Designing a minibinder against a bacterial thioredoxin-like protein

The target is a bacterial protein with a thioredoxin-like fold. Its binding site combines a helix, carrying I39, R40, F42 and A43, with loop residues T8, G46, V47, M48, F49 and T50. The surface is largely nonpolar, with some hydroxyl and backbone groups and the positive charge of R40.

Target sequence: MKIEILGTGCAKCNLLEQTTRSAADKLGVPYQLEHIRDIREFARRGVMFTPALVVDGEVLVAGKSPSEAEVSRLLATAAKRAGGR

The binder is a helical protein of 74 residues that faces this site with its second and fourth helices.

Starting binder sequence: PSERELLKLVDEDIEQALIVLYFIIMNAKNMSKRYARILLRVYEYLRRKADEEFLEKYREVMEDFEKKAEEIIN

Structure prediction before any mutation:
């Protein structure tokens, strides 16, 4: 599972990264997480509002700071879709 | 987005405003010169509001925006 956090490094961006790491660790699936801070890379990924959560190339959250519970559900769904087999 | 909505965003969250401006200008496929001039006007307002730290941090992004806007207008 490849996780990308898109944000310039603001507090909301750092919170989303920490929340996502916590949720992914608890989910127990293998993952790689990168925090992308370059605005040019946001545009290339079709993201206009940050912070954003992108998993395996799919934008799951943009422009808001979801709860850990919501992130956990999103990651669990993404893990089933990608790793179902 | 309208010029008014973009100007409001500059006042509320200047980093997010730059992200939006960059996204629109770089992903434009048949943008009118009129709309490009609107974006450039909002950008100039953003530039006047930005402090020195912001200008240094985003210099390359801002240069890319300016070049693309000039290509569309000229």
């Amino acid at each position: 599972m490849k996780i990308e956090i898109l944000g310039t490094g603001c507090a909301k961006c750092n919170l989303l990264e920490q929340t996502t790491r916590s949720a992914a660790d608890k989910l127990g699936v293998p993952y790689q997480l990168e925090h992308i801070r370059d605005i040019r890379e946001f545009a290339r990924r079709g993201v206009m509002f940050t912070p954003a959560l992108v998993v395996d190339g799919e934008v799951l959250v943009a422009g808001k700071s979801p709860s850990e519970a919501e992130v956990s559900r999103l990651l669990a769904t993404a893990a089933k879709r990608a790793g179902g087999r | 987005p309208s010029e008014r909505e973009l100007l409001k965003l500059v006042d509320e969250d200047i980093e997010q405003a730059l992200i939006v401006l960059y996204f629109i200008i770089m992903n434009a496929k048949n943008m009118s010169k009129r709309y490009a001039r609107i974006l450039l006007r909002v950008y100039e307002y953003l530039r006047r509001k930005a402090d020195e730290e912001f200008l240094e941090k985003y210099r390359e992004v801002m240069e890319d925006f300016e070049k693309k806007a000039e290509e569309i207008i000229n």

Every structure and every effect on binding described here comes from computation rather than experiment. Each candidate is made from the current lead, initially the starting binder, and compared with it. All changes are in the binder.

1. One would expect the I19K variant to bind the target far more weakly than the current lead. Binder I19, in helix 2, rests against target I39 and F42, whereas the lysine variant has no reliably modelled binding mode. The likely cause is the cost of burying a charge among hydrophobic side chains. I19 stays.

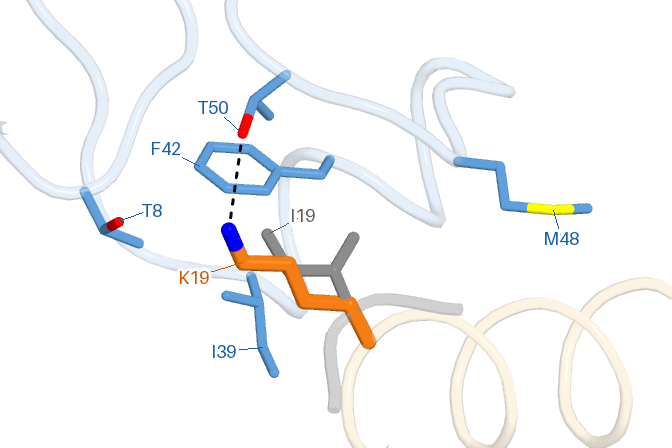
Change I19K near target I39 and F42, with the old side chain in gray, the new one in orange and target residues in blue. These views use one predicted model apiece and draw its polar contacts as dashes; the text goes by what most predictions agree on, which may be fewer bonds.

2. When introduced into this binder, E15A has essentially no predicted effect on binding. The glutamate in helix 2 forms a hydrogen bond with target T8, which alanine only grazes. That bond seems to be worth little, perhaps because water serves both partners equally well. The current lead stands.

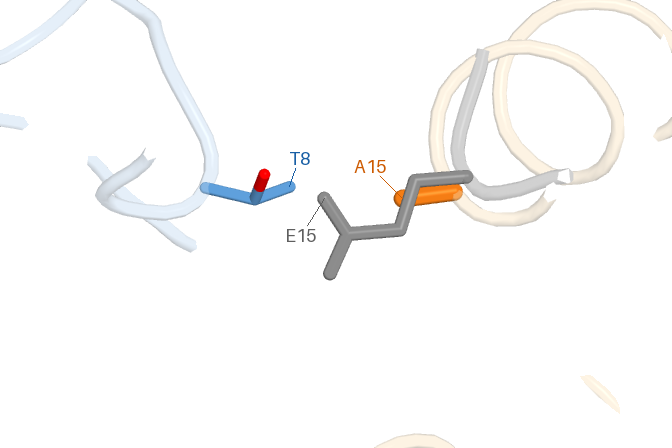
Change E15A beside target T8.

3. Given F23A, the variant is expected to surpass the current lead in binding. The phenylalanine in helix 2 spreads across target A43, G46, V47 and M48. Alanine keeps only M48, and binder L18 also loses its packing against target I39. More contact does not always mean a better fit, and the ring may be too bulky for the helix to settle against this loop. F23A is carried forward.

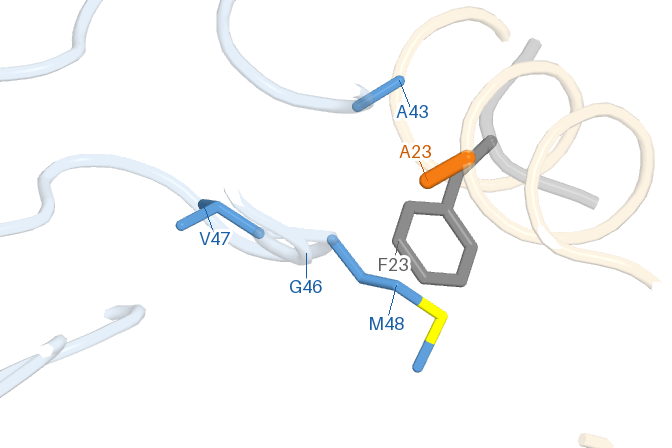
Change F23A with target A43, G46, V47 and M48.

4. For N27G, the predicted consequence for complex formation is a loss. The asparagine in helix 2 hydrogen-bonds to the backbone of target A43, while glycine makes no lasting contact. The missing bond may explain the result, although glycine also tends to destabilize helices. N27 is retained.

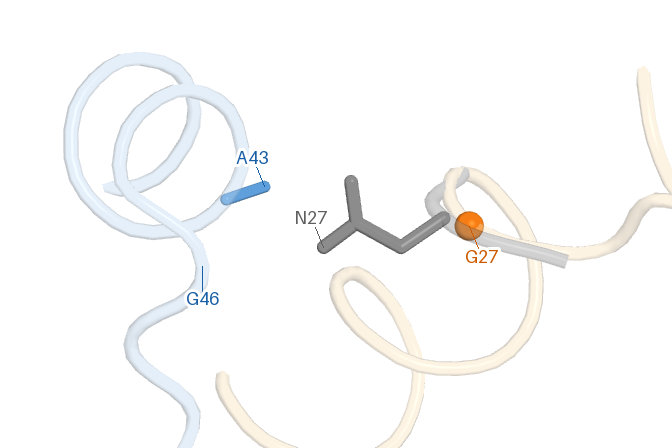
Change N27G near target A43 and G46.

5. Per the model, V20T probably boosts affinity. The valine in helix 2 lies against target M48 and F49. Threonine has nearly the same shape and still meets F49, but its hydroxyl allows a hydrogen bond to the M48 backbone. Satisfying a backbone polar group without adding bulk plausibly accounts for the gain. V20T joins F23A in the current lead.

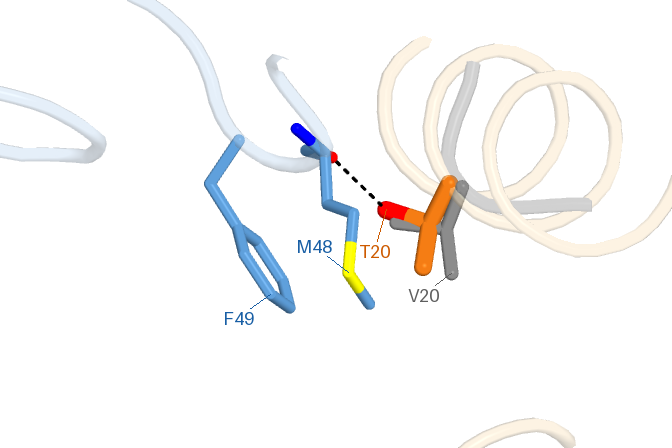
Change V20T against target M48 and F49.

6. One would expect the variant with T20V, A23F and M62I to bind far more weakly than the current lead. Valine gives up the hydrogen bond to target M48, the ring returns to target A43 through M48, and binder I19 loses contact with target T50. Position 62, in helix 4, has no steady contact in either form. Undoing both earlier gains probably explains much of the drop, but M62I may contribute. None is kept.

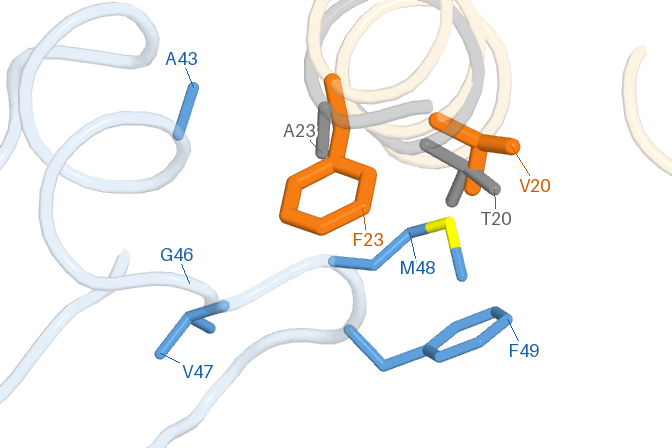
Changes A23F and T20V with target A43, G46, V47, M48 and F49.

7. When introduced into this binder, I24L leaves predicted binding about the same. Both isomers pack against target M48 from helix 2, and the flexible methionine can presumably accommodate either branching pattern. The current lead keeps I24.

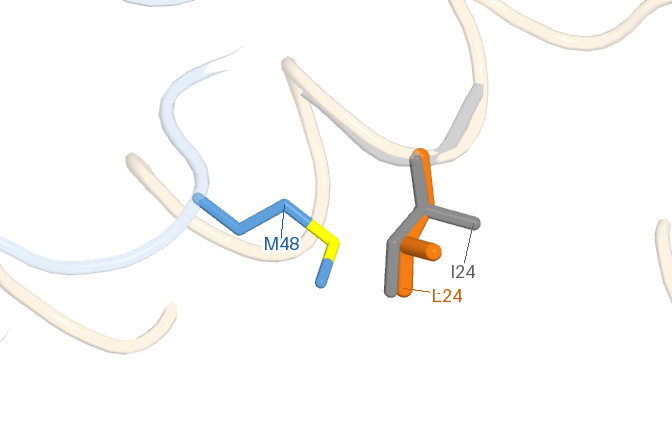
Change I24L beside target M48.

8. Given L18R, the variant is expected to fall far short of the current lead in binding. The leucine in helix 2 only brushes target I39, yet with arginine no dependable complex is predicted. So light a contact hardly explains this. A long, charged side chain may intrude on the nonpolar interface or disturb the binder's own packing. L18 stays.

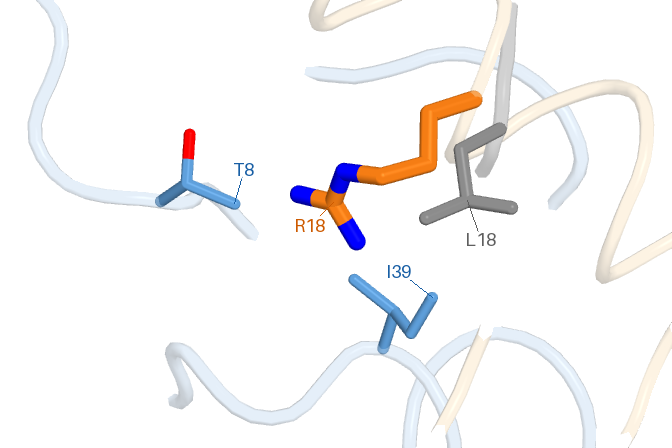
Change L18R near target T8 and I39.

9. For I14L, the computed consequence for complex formation is no real difference. Neither residue at this helix 2 position makes steady contact with the target, and the swap preserves size and hydrophobicity. The change is not adopted.

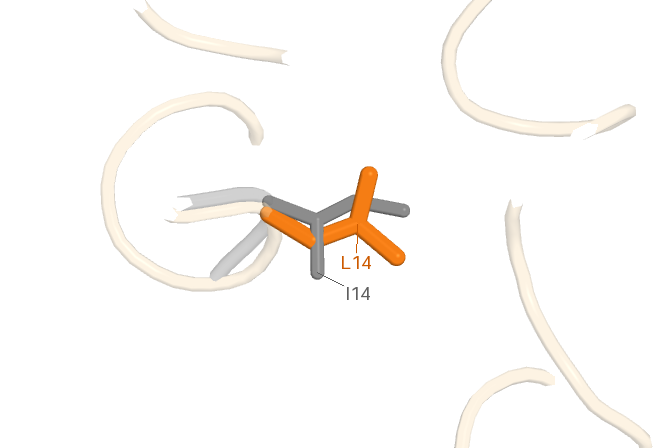
Change I14L, with no target residue close enough to be drawn.

10. Per the model, combining E15Q, Y22F and E60D probably lowers affinity. Glutamine preserves the contacts with target T8, and F22 in helix 2 still lies on target I39, R40 and A43. In helix 4, the shorter aspartate barely reaches target R40, so the E60 salt bridge disappears. That loss is the most visible, but the missing tyrosine hydroxyl could also matter, and this candidate cannot separate them. All three are discarded.

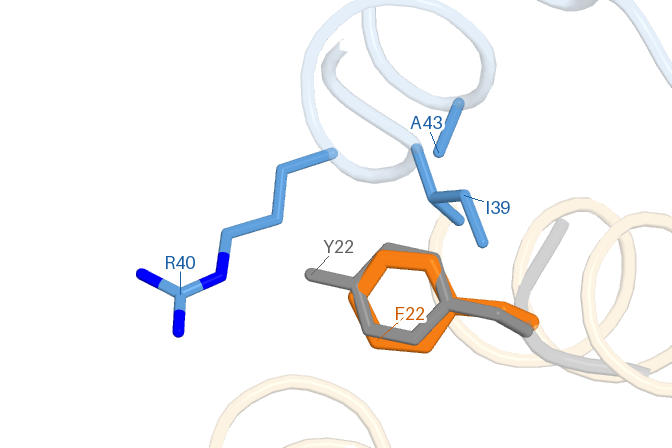
Change Y22F with target I39, R40 and A43.

11. One would expect the I25V variant to bind about as tightly as the current lead. This helix 2 position has no lasting target contact before or after, and the binder apparently tolerates a side chain one carbon smaller. I25 remains.

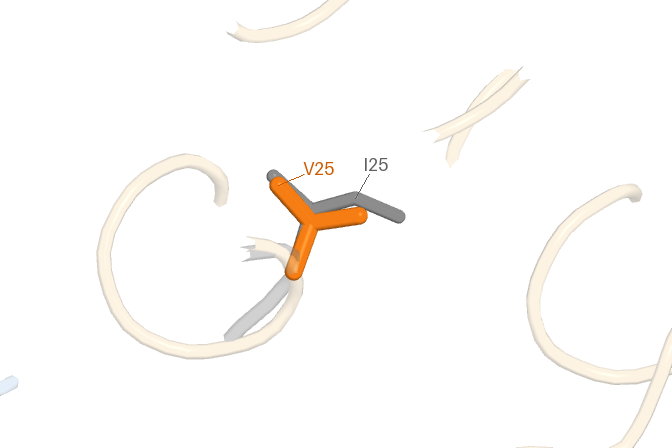
Change I25V, with no target residue near enough to show.

12. When introduced together, L9V, I19F and I24D severely impair predicted binding. In the current lead, L9 in helix 1 grazes target F49, I19 fits against target I39, F42 and T50, and I24 meets target M48. The variant has no credible modelled arrangement on the target. A ring may overfill the space at 19, and aspartate puts a charge beside a methionine, but no single change can be blamed. None is carried forward.

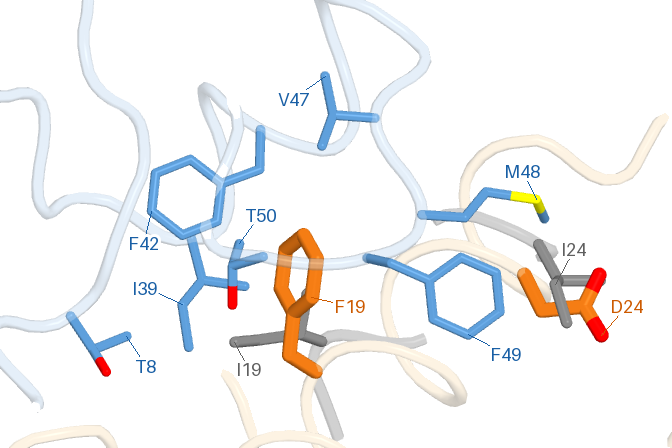
Changes I19F and I24D near target I39, F42, M48 and T50.

13. Given D51S, the variant is expected to roughly equal the current lead in binding. Position 51 lies in a binder loop, and neither residue engages the target, so its charge seems unimportant to the interface. D51 stays.

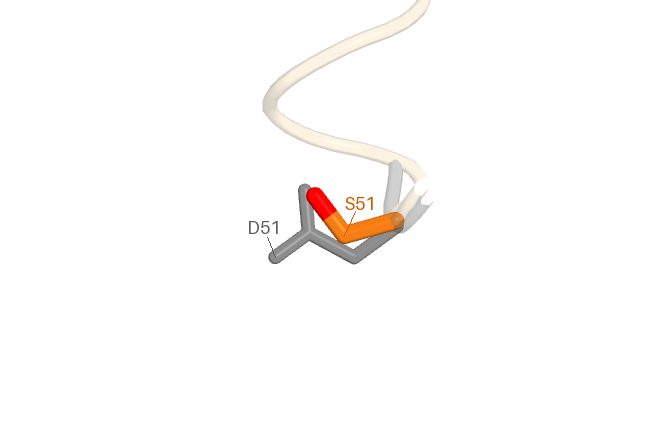
Change D51S, with no target residue within drawing range.

14. For P1M, K29R and E71R together, the predicted consequence for complex formation is a gain. At the binder's N-terminus, proline touches target M48, while the longer methionine packs against target F49. Position 29, in a loop, and position 71, in helix 4, form no steady target contacts before or after. Methionine against an aromatic ring is an attractive explanation, but the arginines could act indirectly, so credit belongs to the set. All three enter the current lead.

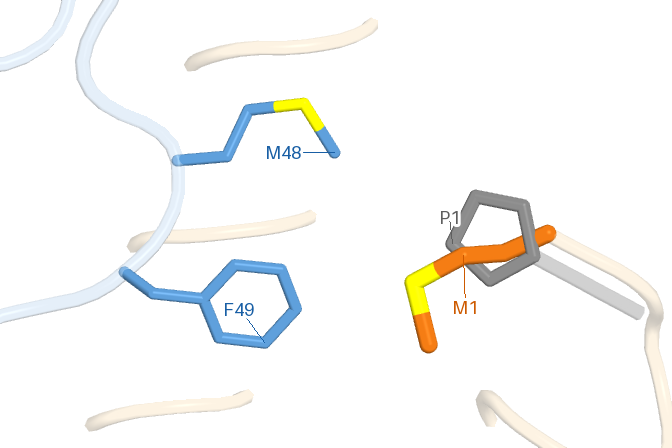
Change P1M with target M48 and F49.

15. Per the model, E60L probably does little to affinity. Leucine cannot form the salt bridge to target R40 and scarcely touches it. The ion pair therefore looks dispensable, which makes it a less convincing explanation for candidate 10. The current lead retains E60.

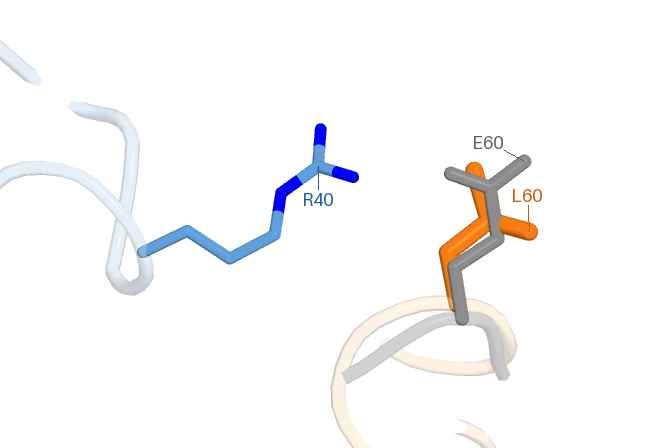
Change E60L beside target R40.

16. One would expect the variant with E15D, Y22F and E60D to bind more weakly than the current lead. D15 hardly reaches target T8, and D60 trades the salt bridge for a hydrogen bond to R40 involving backbone. F22 keeps the tyrosine's packing partners, while binder A23 loses contact with target A43. Since E15A and E60L were each neutral, suspicion falls on Y22F, shared with candidate 10. However, both candidates also contain E60D, so the case remains open. The changes are dropped.

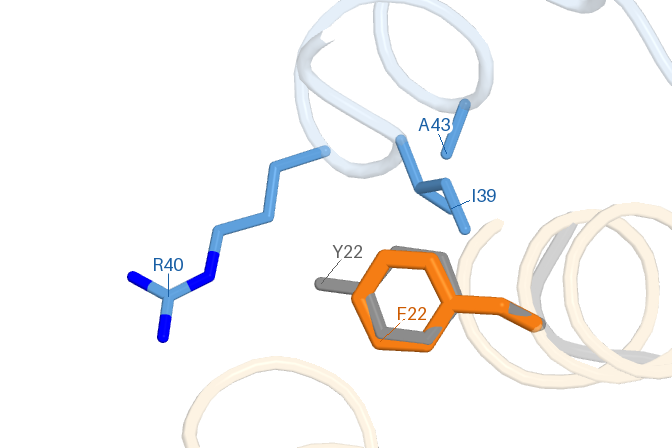
Change Y22F against target I39, R40 and A43.

17. When introduced together, E15P, T20V and K67A impair predicted binding. Proline loses contact with target T8, valine loses the hydrogen bond to target M48, and position 67 in helix 4 has no steady contact either way. Binder L18 and I19 gain packing on target I39 and M48 respectively, while binder M1 and A23 lose target F49 and A43. Reversing V20T is a likely contributor, and proline may also distort helix 2. The current lead stands.

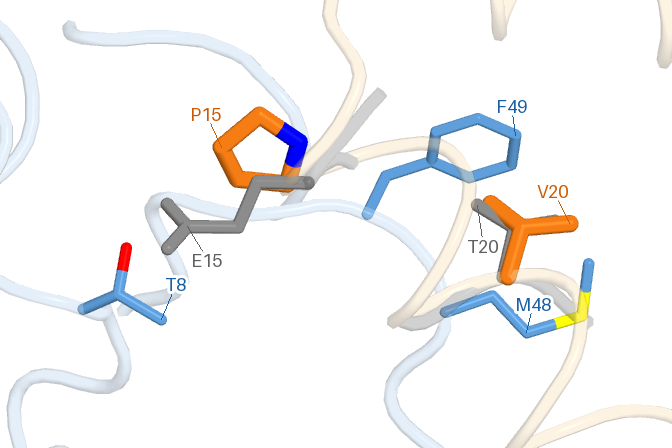
Changes T20V and E15P with target T8, M48 and F49.

18. Given Q16F, the variant is expected to fall far short of the current lead in binding. The glutamine in helix 2 hydrogen-bonds to the backbone of target M48 and T50, makes a further bond to T50 and packs against F49. Phenylalanine keeps only the F49 contact. Binder L18 gains packing on target I39, while binder Y22 loses it. Hydrophobic bulk apparently cannot replace an amide that satisfies the loop's polar groups. Q16 stays.

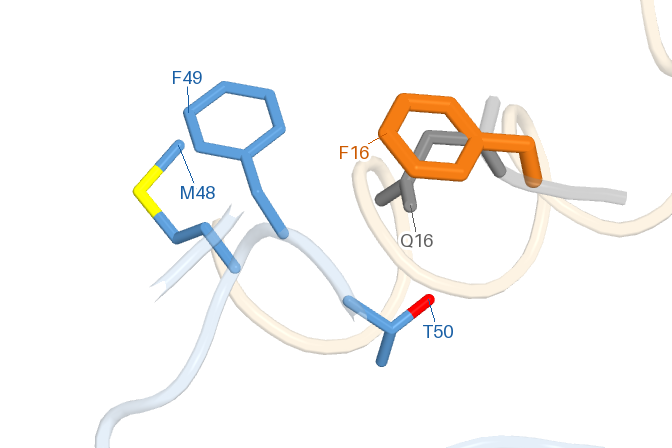
Change Q16F with target M48, F49 and T50.

The best design overall is candidate 14, which carries P1M, V20T, F23A, K29R and E71R. It is predicted to bind far better than the starting binder, with a confidently modelled interface.

Final binder sequence: MSERELLKLVDEDIEQALITLYAIIMNARNMSKRYARILLRVYEYLRRKADEEFLEKYREVMEDFEKKAERIIN

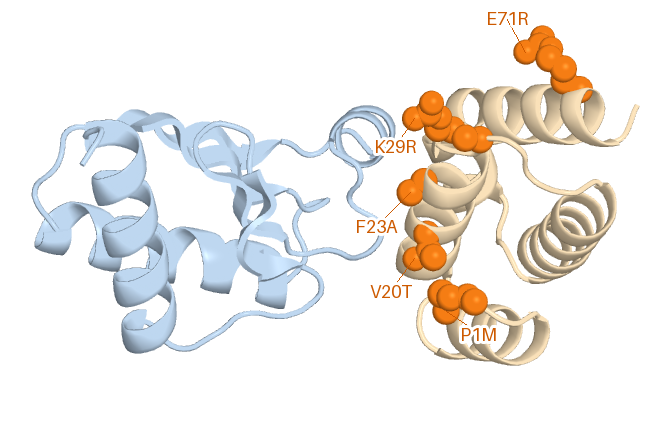
The final complex, with the target in pale blue, the binder in pale orange and side chains that differ from the start as orange spheres.

For this target, the predictions favor a binder helix that pairs snug nonpolar packing with hydrogen bonds to the target backbone. Binder Q16 and T20 supply polar partners for the target's M48 to T50 loop, and N27 does the same for target A43. Binder I19 provides an aliphatic side chain against target I39 and F42. Position 23 does better with alanine than phenylalanine, and position 24 accepts isoleucine or leucine against target M48.

Tyrosine is the safer choice at binder position 22, and methionine at position 1 belongs to a favorable set, although neither effect is isolated. Binder Y58 and V61 add packing around target I39 but remain untested. The side-chain contacts from binder E15 and E60 to target T8 and R40 each appear optional. The predictions argue against positive charge at binder position 18 or 19, an aromatic ring at 16 or 23, and removing the hydrogen-bonding groups at 16, 20 and 27.